# Designing a nanobody against a Listeria N-acetyltransferase

The target, a Listeria N-acetyltransferase: MVSIQKLTKDNFHETAKLEVHPHQKTFVAENWYSIIEASFEETYHSLVIYADNMPVGYAMYGMDTDDGEFWLVRFMTGKEHQGKGYGGDALEQIIEIVKNLPEKPARLRLSYEPDNTVAEKFYAKYGFEKTGEIIDGEAVADLWFKR

The starting nanobody, numbered sequentially like the target: EVQLVESGGGLVQPGGSLRLSCAASGFLFIFRHMSWVRQAPGKGLEWIGRINGNGNTFYNPSLKSLVTISRDNSKNTLYLQMNSLRAEDTATYYCARGRGPFQSYNEVGDLNFVYWGQGTTVTVSS

A model of the two together, with the target as the first chain:
């Protein structure tokens, strides 16, 4: 079953080794780079996606100091683990984590390449709606929390 | 507060070279993608190129032979090296940063920046 854990000294090496397919590499930074970024960005938090006892993916969320909003900054599953429903189960759990943060954010924001129709359909399935914004060449989508 | 301050503009003769600088403050520069944009008098904005946080560069194909973008993360400074300058390169040059924590690693350029410097003017004239 899918579970979400914090990045730790015990899981970071296997998590950092996870790679997307070669054609997907323009969509995400490498996990090593994201882990290092989160170590310097105080509002960023690294998460490990598990299937049973095995790291299968990485996610990073954080508060953007530009707008004070929470973003899903990185989200990936390793190439050998894609197409097994792990991404959807992980995304639902991450949405709940962010919704229940002490800051009580009103929404979760993310972005993806405008021609990445797979990502667009995937996030829309979980309630993300495009805002019409393009930031650094990425389409922005929001999930507004219901409370 | 995010601040971007360009410098190094001025008068240069055709065929000359110039290096522009952009001093950045108010954010963690070393991971941010940064862009250069220019605007010739009476014209629209023209994207010059982008340097990613990891140092990879992408350029407007029509300008690629004229320009080199670099960064010095220890000085929070973005650079634009321009060579073989022509009269049509006369413009105000801006550094710019996008909004939000996400950043594309693809080759697509755009002009949807939220933070801009005030610009530095380059005049190419004999």
């Amino acid at each position: 079953m899918v579970s979400i854990q914090k990045l730790t000294k015990d899981n970071f090496h296997e998590t950092a080794k996870l790679e997307v397919h070669p054609h997907q590499k323009t969509f995400v930074a490498e996990n090593w780079y994201s882990i290092i970024e989160a170590s310097f960005e105080e509002t960023y938090h690294s998460l490990v996606i598990y299937a049973d006892n095995m790291p299968v993916g990485y996610a990073m969320y954080g508060m953007d100091t530009d707008d004070g909003e929470f973003w899903l900054v990185r989200f990936m599953t390793g190439k050998e683990h894609q197409g097994k429903g792990y991404g959807g189960d992980a995304l639902e759990q991450i949405i709940e984590i962010v919704k229940n943060l002490p800051e009580k954010p009103a929404r979760l924001r993310l972005s993806y390449e405008p021609d990445n129709t797979v990502a667009e359909k995937f996030y829309a399935k979980y309630g993300f709606e495009k805002t019409g914004e393009i930031i650094d060449g990425e389409a922005v989508a929001d999930l507004w929390f219901k409370r | 507060e995010v601040q971007l301050v360009e410098s190094g503009g001025g008068l240069v003769q055709p065929g000359g070279s110039l290096r522009l600088s952009c001093a950045a403050s108010g954010f963690l520069f070393i991971f941010r993608h940064m862009s250069w944009v220019r605007q010739a008098p009476g014209k629209g904005l023209e994207w010059i190129g982008r340097i990613n946080g990891n140092g990879n560069t992408f350029y407007n194909p029509s300008l690629k032979s004229l320009v080199t973008i670099s960064r010095d993360n220890s000085k929070n400074t973005l650079y634009l090296q321009m060579n073989s300058l022509r009269a049509e390169d006369t413009a105000t040059y801006y550094c710019a940063r996008g909004r939000g924590p996400f950043q594309s690693y693809n080759e697509v350029g755009d002009l949807n920046f939220v933070y801009w410097g005030q610009g530095t003017t380059v005049t190419v004239s004999s």

All structures and effects on binding are computed, and none has been tested by experiment.

## Contacts across the binding loops

What happens when the binder takes S104H and N112Y together? In CDR3, Ser104 hydrogen-bonds to target Glu138, and Asn112 to the backbone of target Ile134. Predicted binding is greatly reduced, so the starting design remains the running best. No reliable pose emerges. The larger rings may disrupt these bonds, but neither swap can be blamed alone.

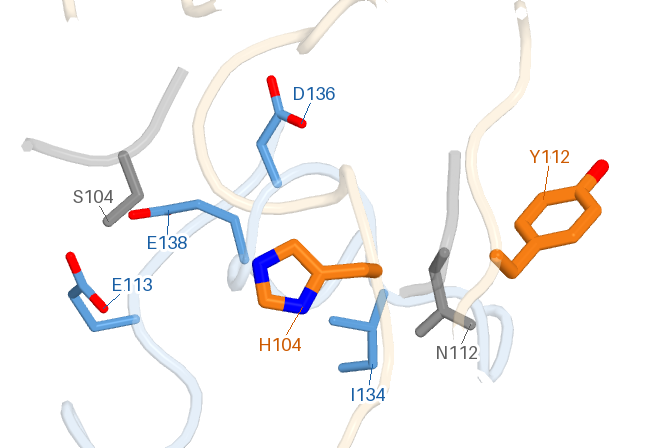
S104H and N112Y laid onto the earlier pose near target Ile134 and Glu138, with old side chains gray, new ones orange and target residues blue. Only one of the repeated predictions is pictured each time, with dashes for its possible hydrogen bonds; only those that persist from model to model count as bonds in the text.

How does the pair F31S and G98P fare? Phe31 in CDR1 lies against target Tyr33, Ile36, Glu37 and Phe40, while Gly98 in CDR3 grazes target Asp66. The pair is predicted to be highly damaging and is dropped. The binder's placement becomes uncertain, perhaps through lost hydrophobic packing, a constrained loop, or both.

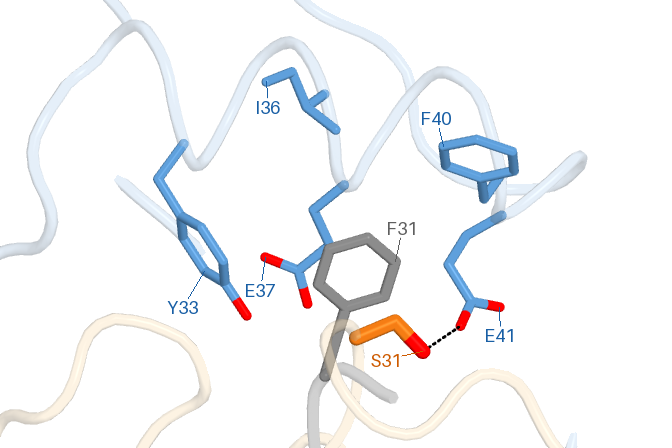
F31S beside target Tyr33, Ile36, Glu37 and Phe40.

What does N54R do in CDR2, where Asn54 rests on target Tyr33? Predicted binding falls sharply, and asparagine stays. The model finds no dependable pose, suggesting that a long, charged side chain fits poorly here.

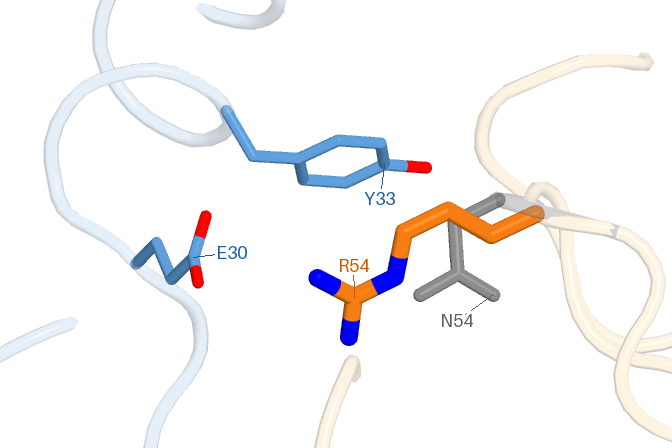
N54R near target Glu30 and Tyr33.

How does CDR3 respond to P101V? Pro101 nestles against target Tyr44, Asp64, Trp71 and Val73. The swap is predicted to be deleterious and is set aside. No clear binding arrangement remains, possibly because branched valine suits this bend in the loop less well.

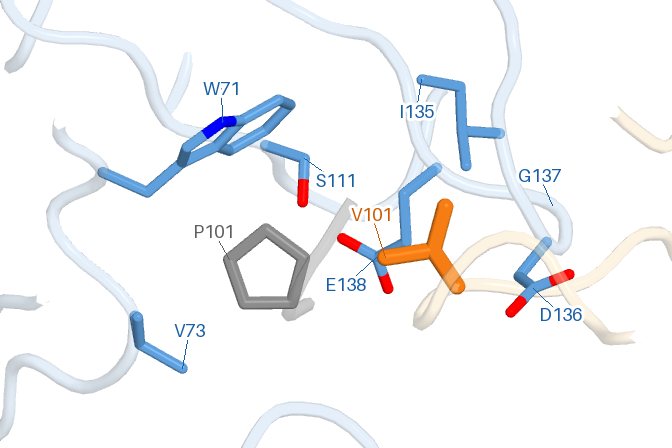
P101V laid onto the earlier pose near target Trp71 and Val73.

What follows from F113D, given that Phe113 in CDR3 only brushes target Asp136? Predicted binding is reduced, so phenylalanine is retained. The pose is uncertain, but repulsion between the two aspartates is a plausible cause.

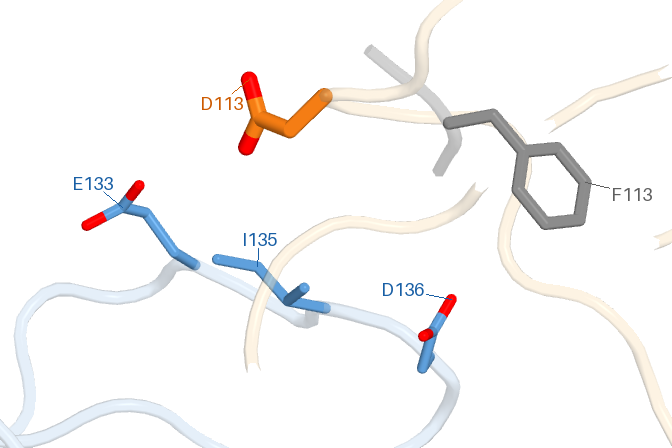
F113D laid onto the earlier pose near target Glu133, Ile135 and Asp136.

What about R32Y with D110G? Arg32 in CDR1 has no consistent partner, whereas Asp110 in CDR3 hydrogen-bonds to the backbone of target Gly137. This round is predicted to be strongly deleterious, and neither swap is kept. The complex cannot be modeled reliably. Losing the backbone bond may matter, though the two effects cannot be separated.

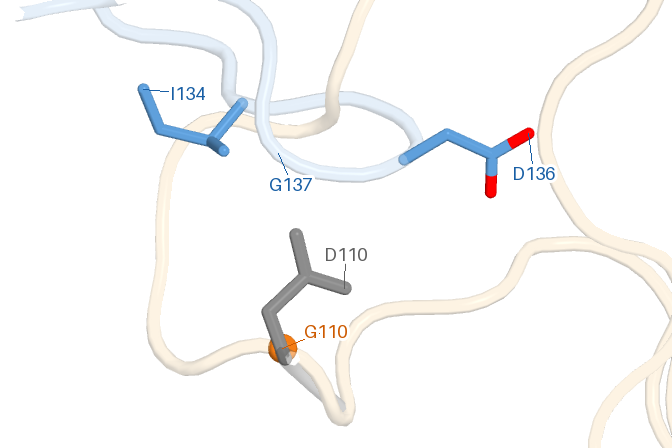
D110G laid onto the earlier pose near target Ile134, Asp136 and Gly137.

How does N106D affect CDR3, where Asn106 sits against target Glu113? It greatly reduces predicted binding and is discarded. No convincing pose is found. Since the side chain's shape hardly changes, the likely trouble is a negative charge beside the target's glutamate.

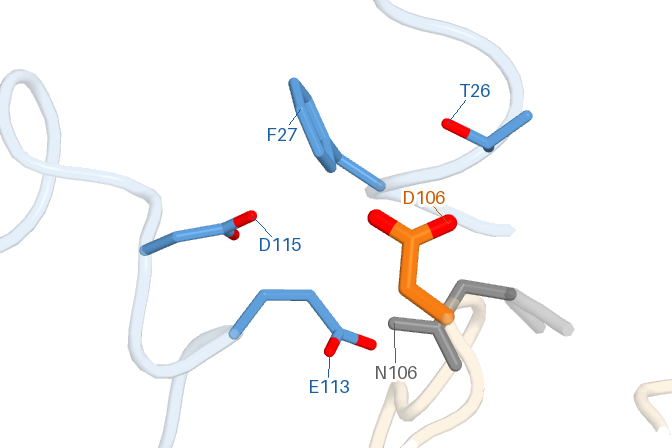
N106D near target Thr26, Phe27, Glu113 and Asp115.

## Around the target's Asp66 and Asp136

What is the effect of R97Q? Arg97, at the base of CDR3, forms a salt bridge with target Asp66. The swap is predicted to be very damaging, and the running best stands. The binder has no well-defined placement, probably because neutral glutamine cannot replace the charge pairing.

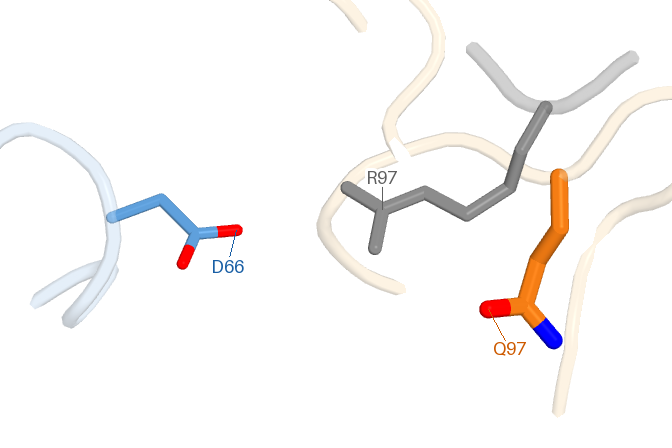
R97Q beside target Asp66.

Does H33N matter, when His33 in CDR1 makes no lasting contact with the target? Predicted binding is improved, and this variant becomes the running best. Asn33 hydrogen-bonds to target Asp136, which binder Arg50 now also touches. Binder Arg32 gains salt bridges to target Asp64 and Asp66, while binder Ser104 loses its bond to target Glu138. The compact amide seems to give the aspartate a donor while letting neighboring residues settle.

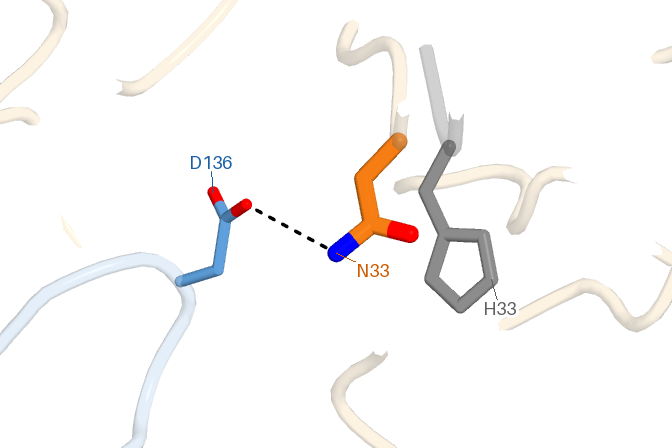
H33N beside target Asp136.

What does S35R bring to CDR1, where Ser35 only just reaches target Asp136? It is predicted to be deleterious, so serine stays. Arg35 does form a salt bridge with that aspartate, and CDR3 gains polar contacts with target Asp67, Arg74 and Glu113. These gains do not explain the outcome, and they show why added contacts are an unreliable guide.

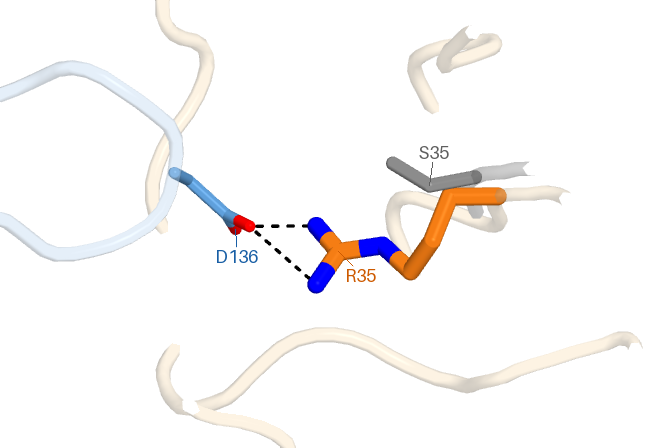
S35R beside target Asp136.

## The middle of CDR3 and neighboring CDR2

What happens with P101G and N106S together? Binder Pro101 still contacts target Tyr44, Asp64, Trp71 and Val73, and binder Asn106 now lies on target Gly137 and bonds to its backbone. The pair is predicted to be strongly beneficial, and both swaps enter the running best.

The backbone of Gly101 bonds to target Glu37. Ser106 keeps the Gly137 contacts and adds a bond from its backbone to target Glu113. Binder Arg99 and Gly100 gain backbone bonds to target Asp136 and Tyr44, respectively, although binder Phe102 and Ser104 lose some packing. Smaller residues may let the loop reseat, but neither swap can be credited alone.

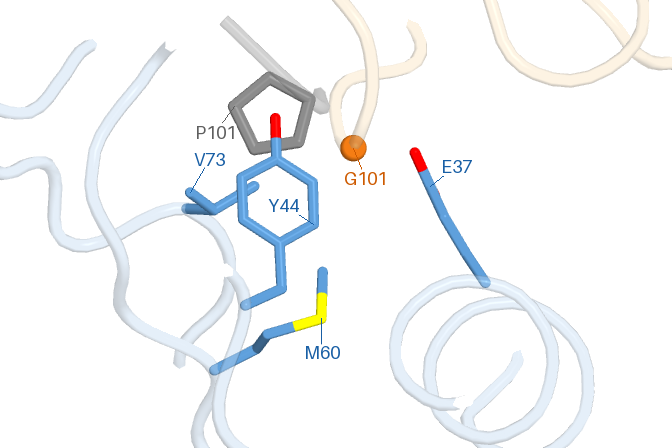
P101G near target Glu37, Tyr44, Met60 and Val73, with the old binder laid onto the new pose.

How does S106L compare? Binder Ser106 bonds to target Glu113 and Gly137 and fits closely against the latter. A large reduction in binding is predicted, and serine is kept. No trustworthy pose results, probably because leucine is too bulky and its side chain cannot hydrogen-bond.

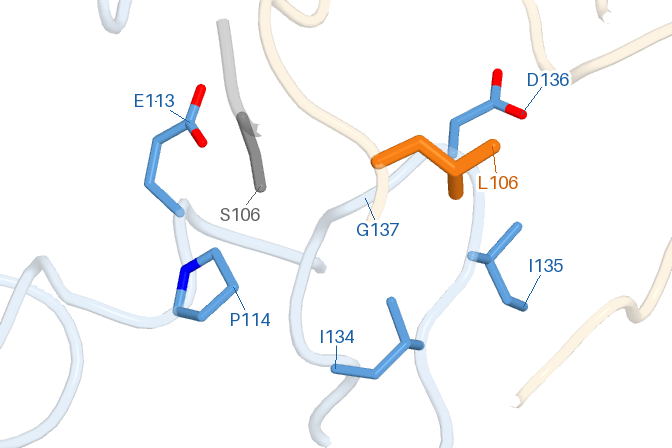
S106L laid onto the earlier pose near target Glu113, Pro114 and Gly137.

What does N54Y do in CDR2, where Asn54 now only skims target Tyr33? The swap is predicted to be advantageous and joins the running best. Tyr54 lies against that tyrosine, which also gains a bond from the backbone of binder Ile30. In CDR3, Phe102 trades target Val73 for Asp136 and Glu138, while Gln103 and Ser104 lose some packing. The benefit could come from the ring contact, from removing asparagine, or from these wider adjustments.

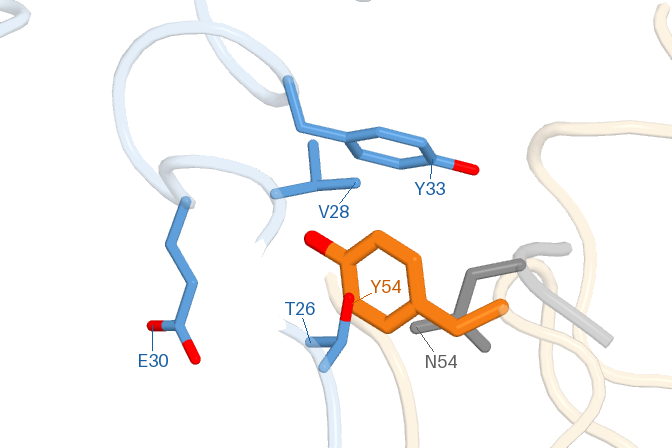
N54Y near target Val28, Glu30 and Tyr33.

And V108Y, where Val108 in CDR3 leans on target Pro114? Predicted binding is essentially unchanged, so the running best keeps valine. Tyr108 touches the same proline, suggesting that the extra bulk fits but adds little.

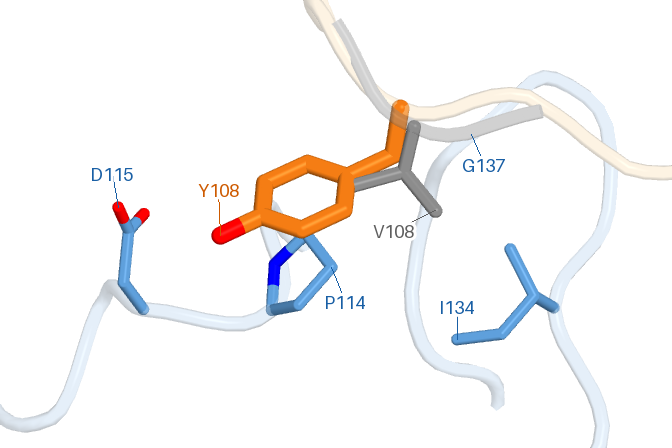
V108Y near target Pro114 and Asp115.

## The base of CDR3 and the target's Tyr33 helix

How does R97Y fare, given the salt bridge from binder Arg97 to target Asp66? It is predicted to be severely damaging and is not kept. Tyr97 finds no stable partner and the binder shifts. Its Trp47 and Arg50 gain contacts, while its Leu28 and Arg99 lose some. Together with the glutamine result, this suggests that the positive charge anchors the pose.

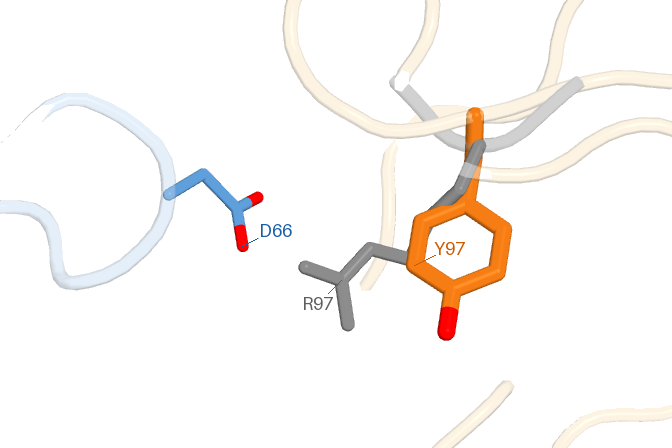
R97Y beside target Asp66.

What comes of F31L in CDR1, where Phe31 covers target Tyr33, Ile36 and Glu37? Predicted binding is reduced, and phenylalanine stays. Leu31 makes only glancing contact with target Tyr33 and Glu37, and binder Leu28, Ile30 and Arg99 also lose contacts. Hydrophobicity alone seems insufficient on this helix, which a broad ring covers better.

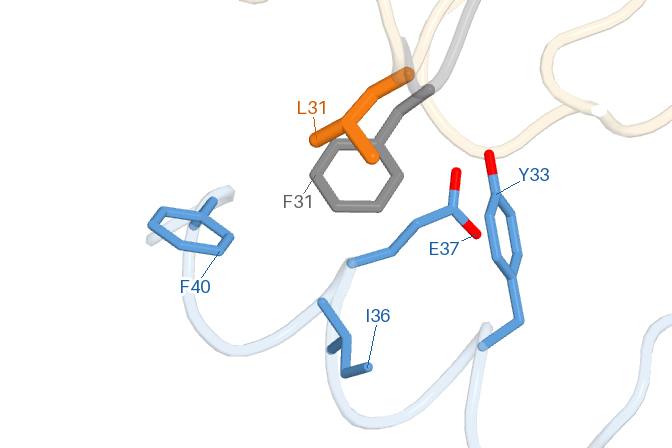
F31L beside target Tyr33, Ile36, Glu37 and Phe40.

What if N33K is combined with F113Y? Binder Asn33 hydrogen-bonds to target Asp136, which binder Phe113 scarcely reaches. The combination is predicted to be highly deleterious and is dropped. Lys33 forms a salt bridge with target Glu138, and Tyr113 bonds to target Asp136. However, binder Phe102 loses its packing on both acids, and binder Asn112 loses its bond to target Ile134. The new pairings may displace CDR3, though either swap could be responsible.

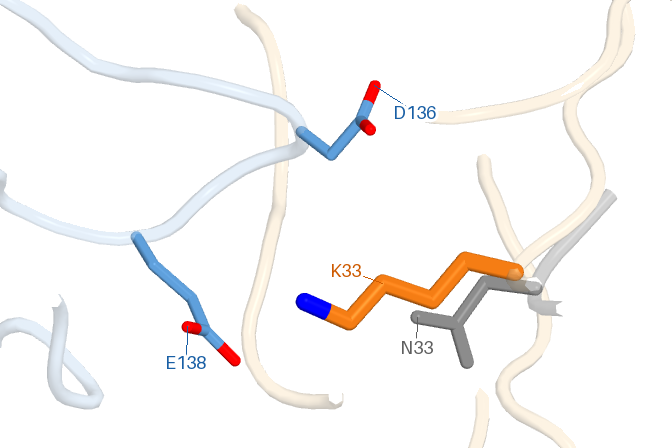
N33K near target Asp136 and Glu138.

What does Y54A change, with binder Tyr54 resting on target Tyr33? The swap is predicted to be neutral, and the running best keeps tyrosine. Ala54 has no persistent contact. Binder Phe31 gains a backbone bond to target Tyr33, and binder Gly100 loses its bond to target Tyr44. The ring therefore appears dispensable, and its packing alone is unlikely to explain the earlier gain over asparagine.

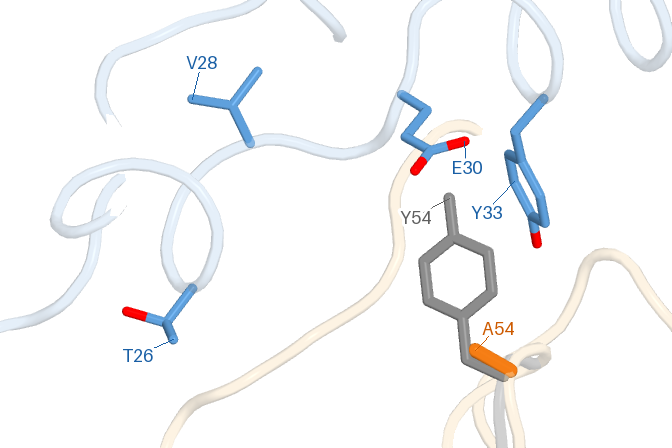
Y54A near target Val28, Glu30 and Tyr33.

## The whole interface

The best design overall carries H33N, N54Y, P101G and N106S. Its interface is modeled with confidence, and its predicted binding is greatly improved over the start.

Its sequence: EVQLVESGGGLVQPGGSLRLSCAASGFLFIFRNMSWVRQAPGKGLEWIGRINGYGNTFYNPSLKSLVTISRDNSKNTLYLQMNSLRAEDTATYYCARGRGGFQSYSEVGDLNFVYWGQGTTVTVSS

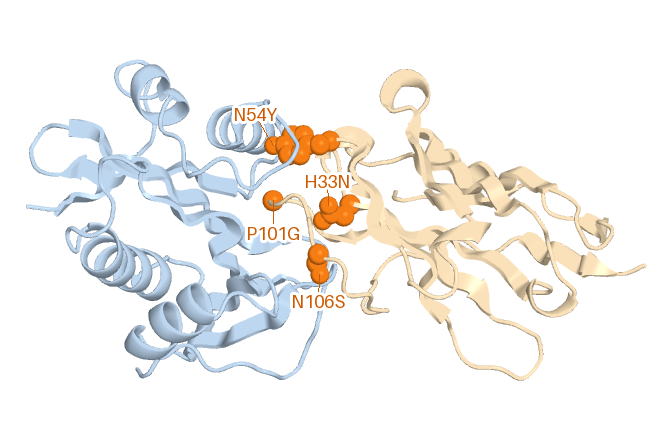
The final complex, with the target pale blue, the binder pale orange and the side chains that differ from the start as orange spheres.

The predictions favor a binder that meets the target's Tyr33 helix with an aromatic ring at position 31, supported by binder Leu28 against target Phe40 and Glu41. They favor positive charge at target Asp66, supplied by binder Arg97 and accompanied by Arg32. Along the target loop from Ile134 to Gly137, they favor short hydrogen-bonding side chains, as at binder Asn33, Ser104, Ser106, Asp110 and Asn112.

Within CDR3, Gly101 and Ser106 are favored as a pair. Other binder positions are more permissive, with tyrosine or alanine serving about equally at 54, and valine or tyrosine at 108.

The predictions argue against aspartate at binder positions 106 and 113, which face acidic target residues. They also disfavor arginine at 35 or 54, valine at 101, and leucine at 31 or 106. Even on this acidic surface, a new salt bridge does not guarantee better predicted binding.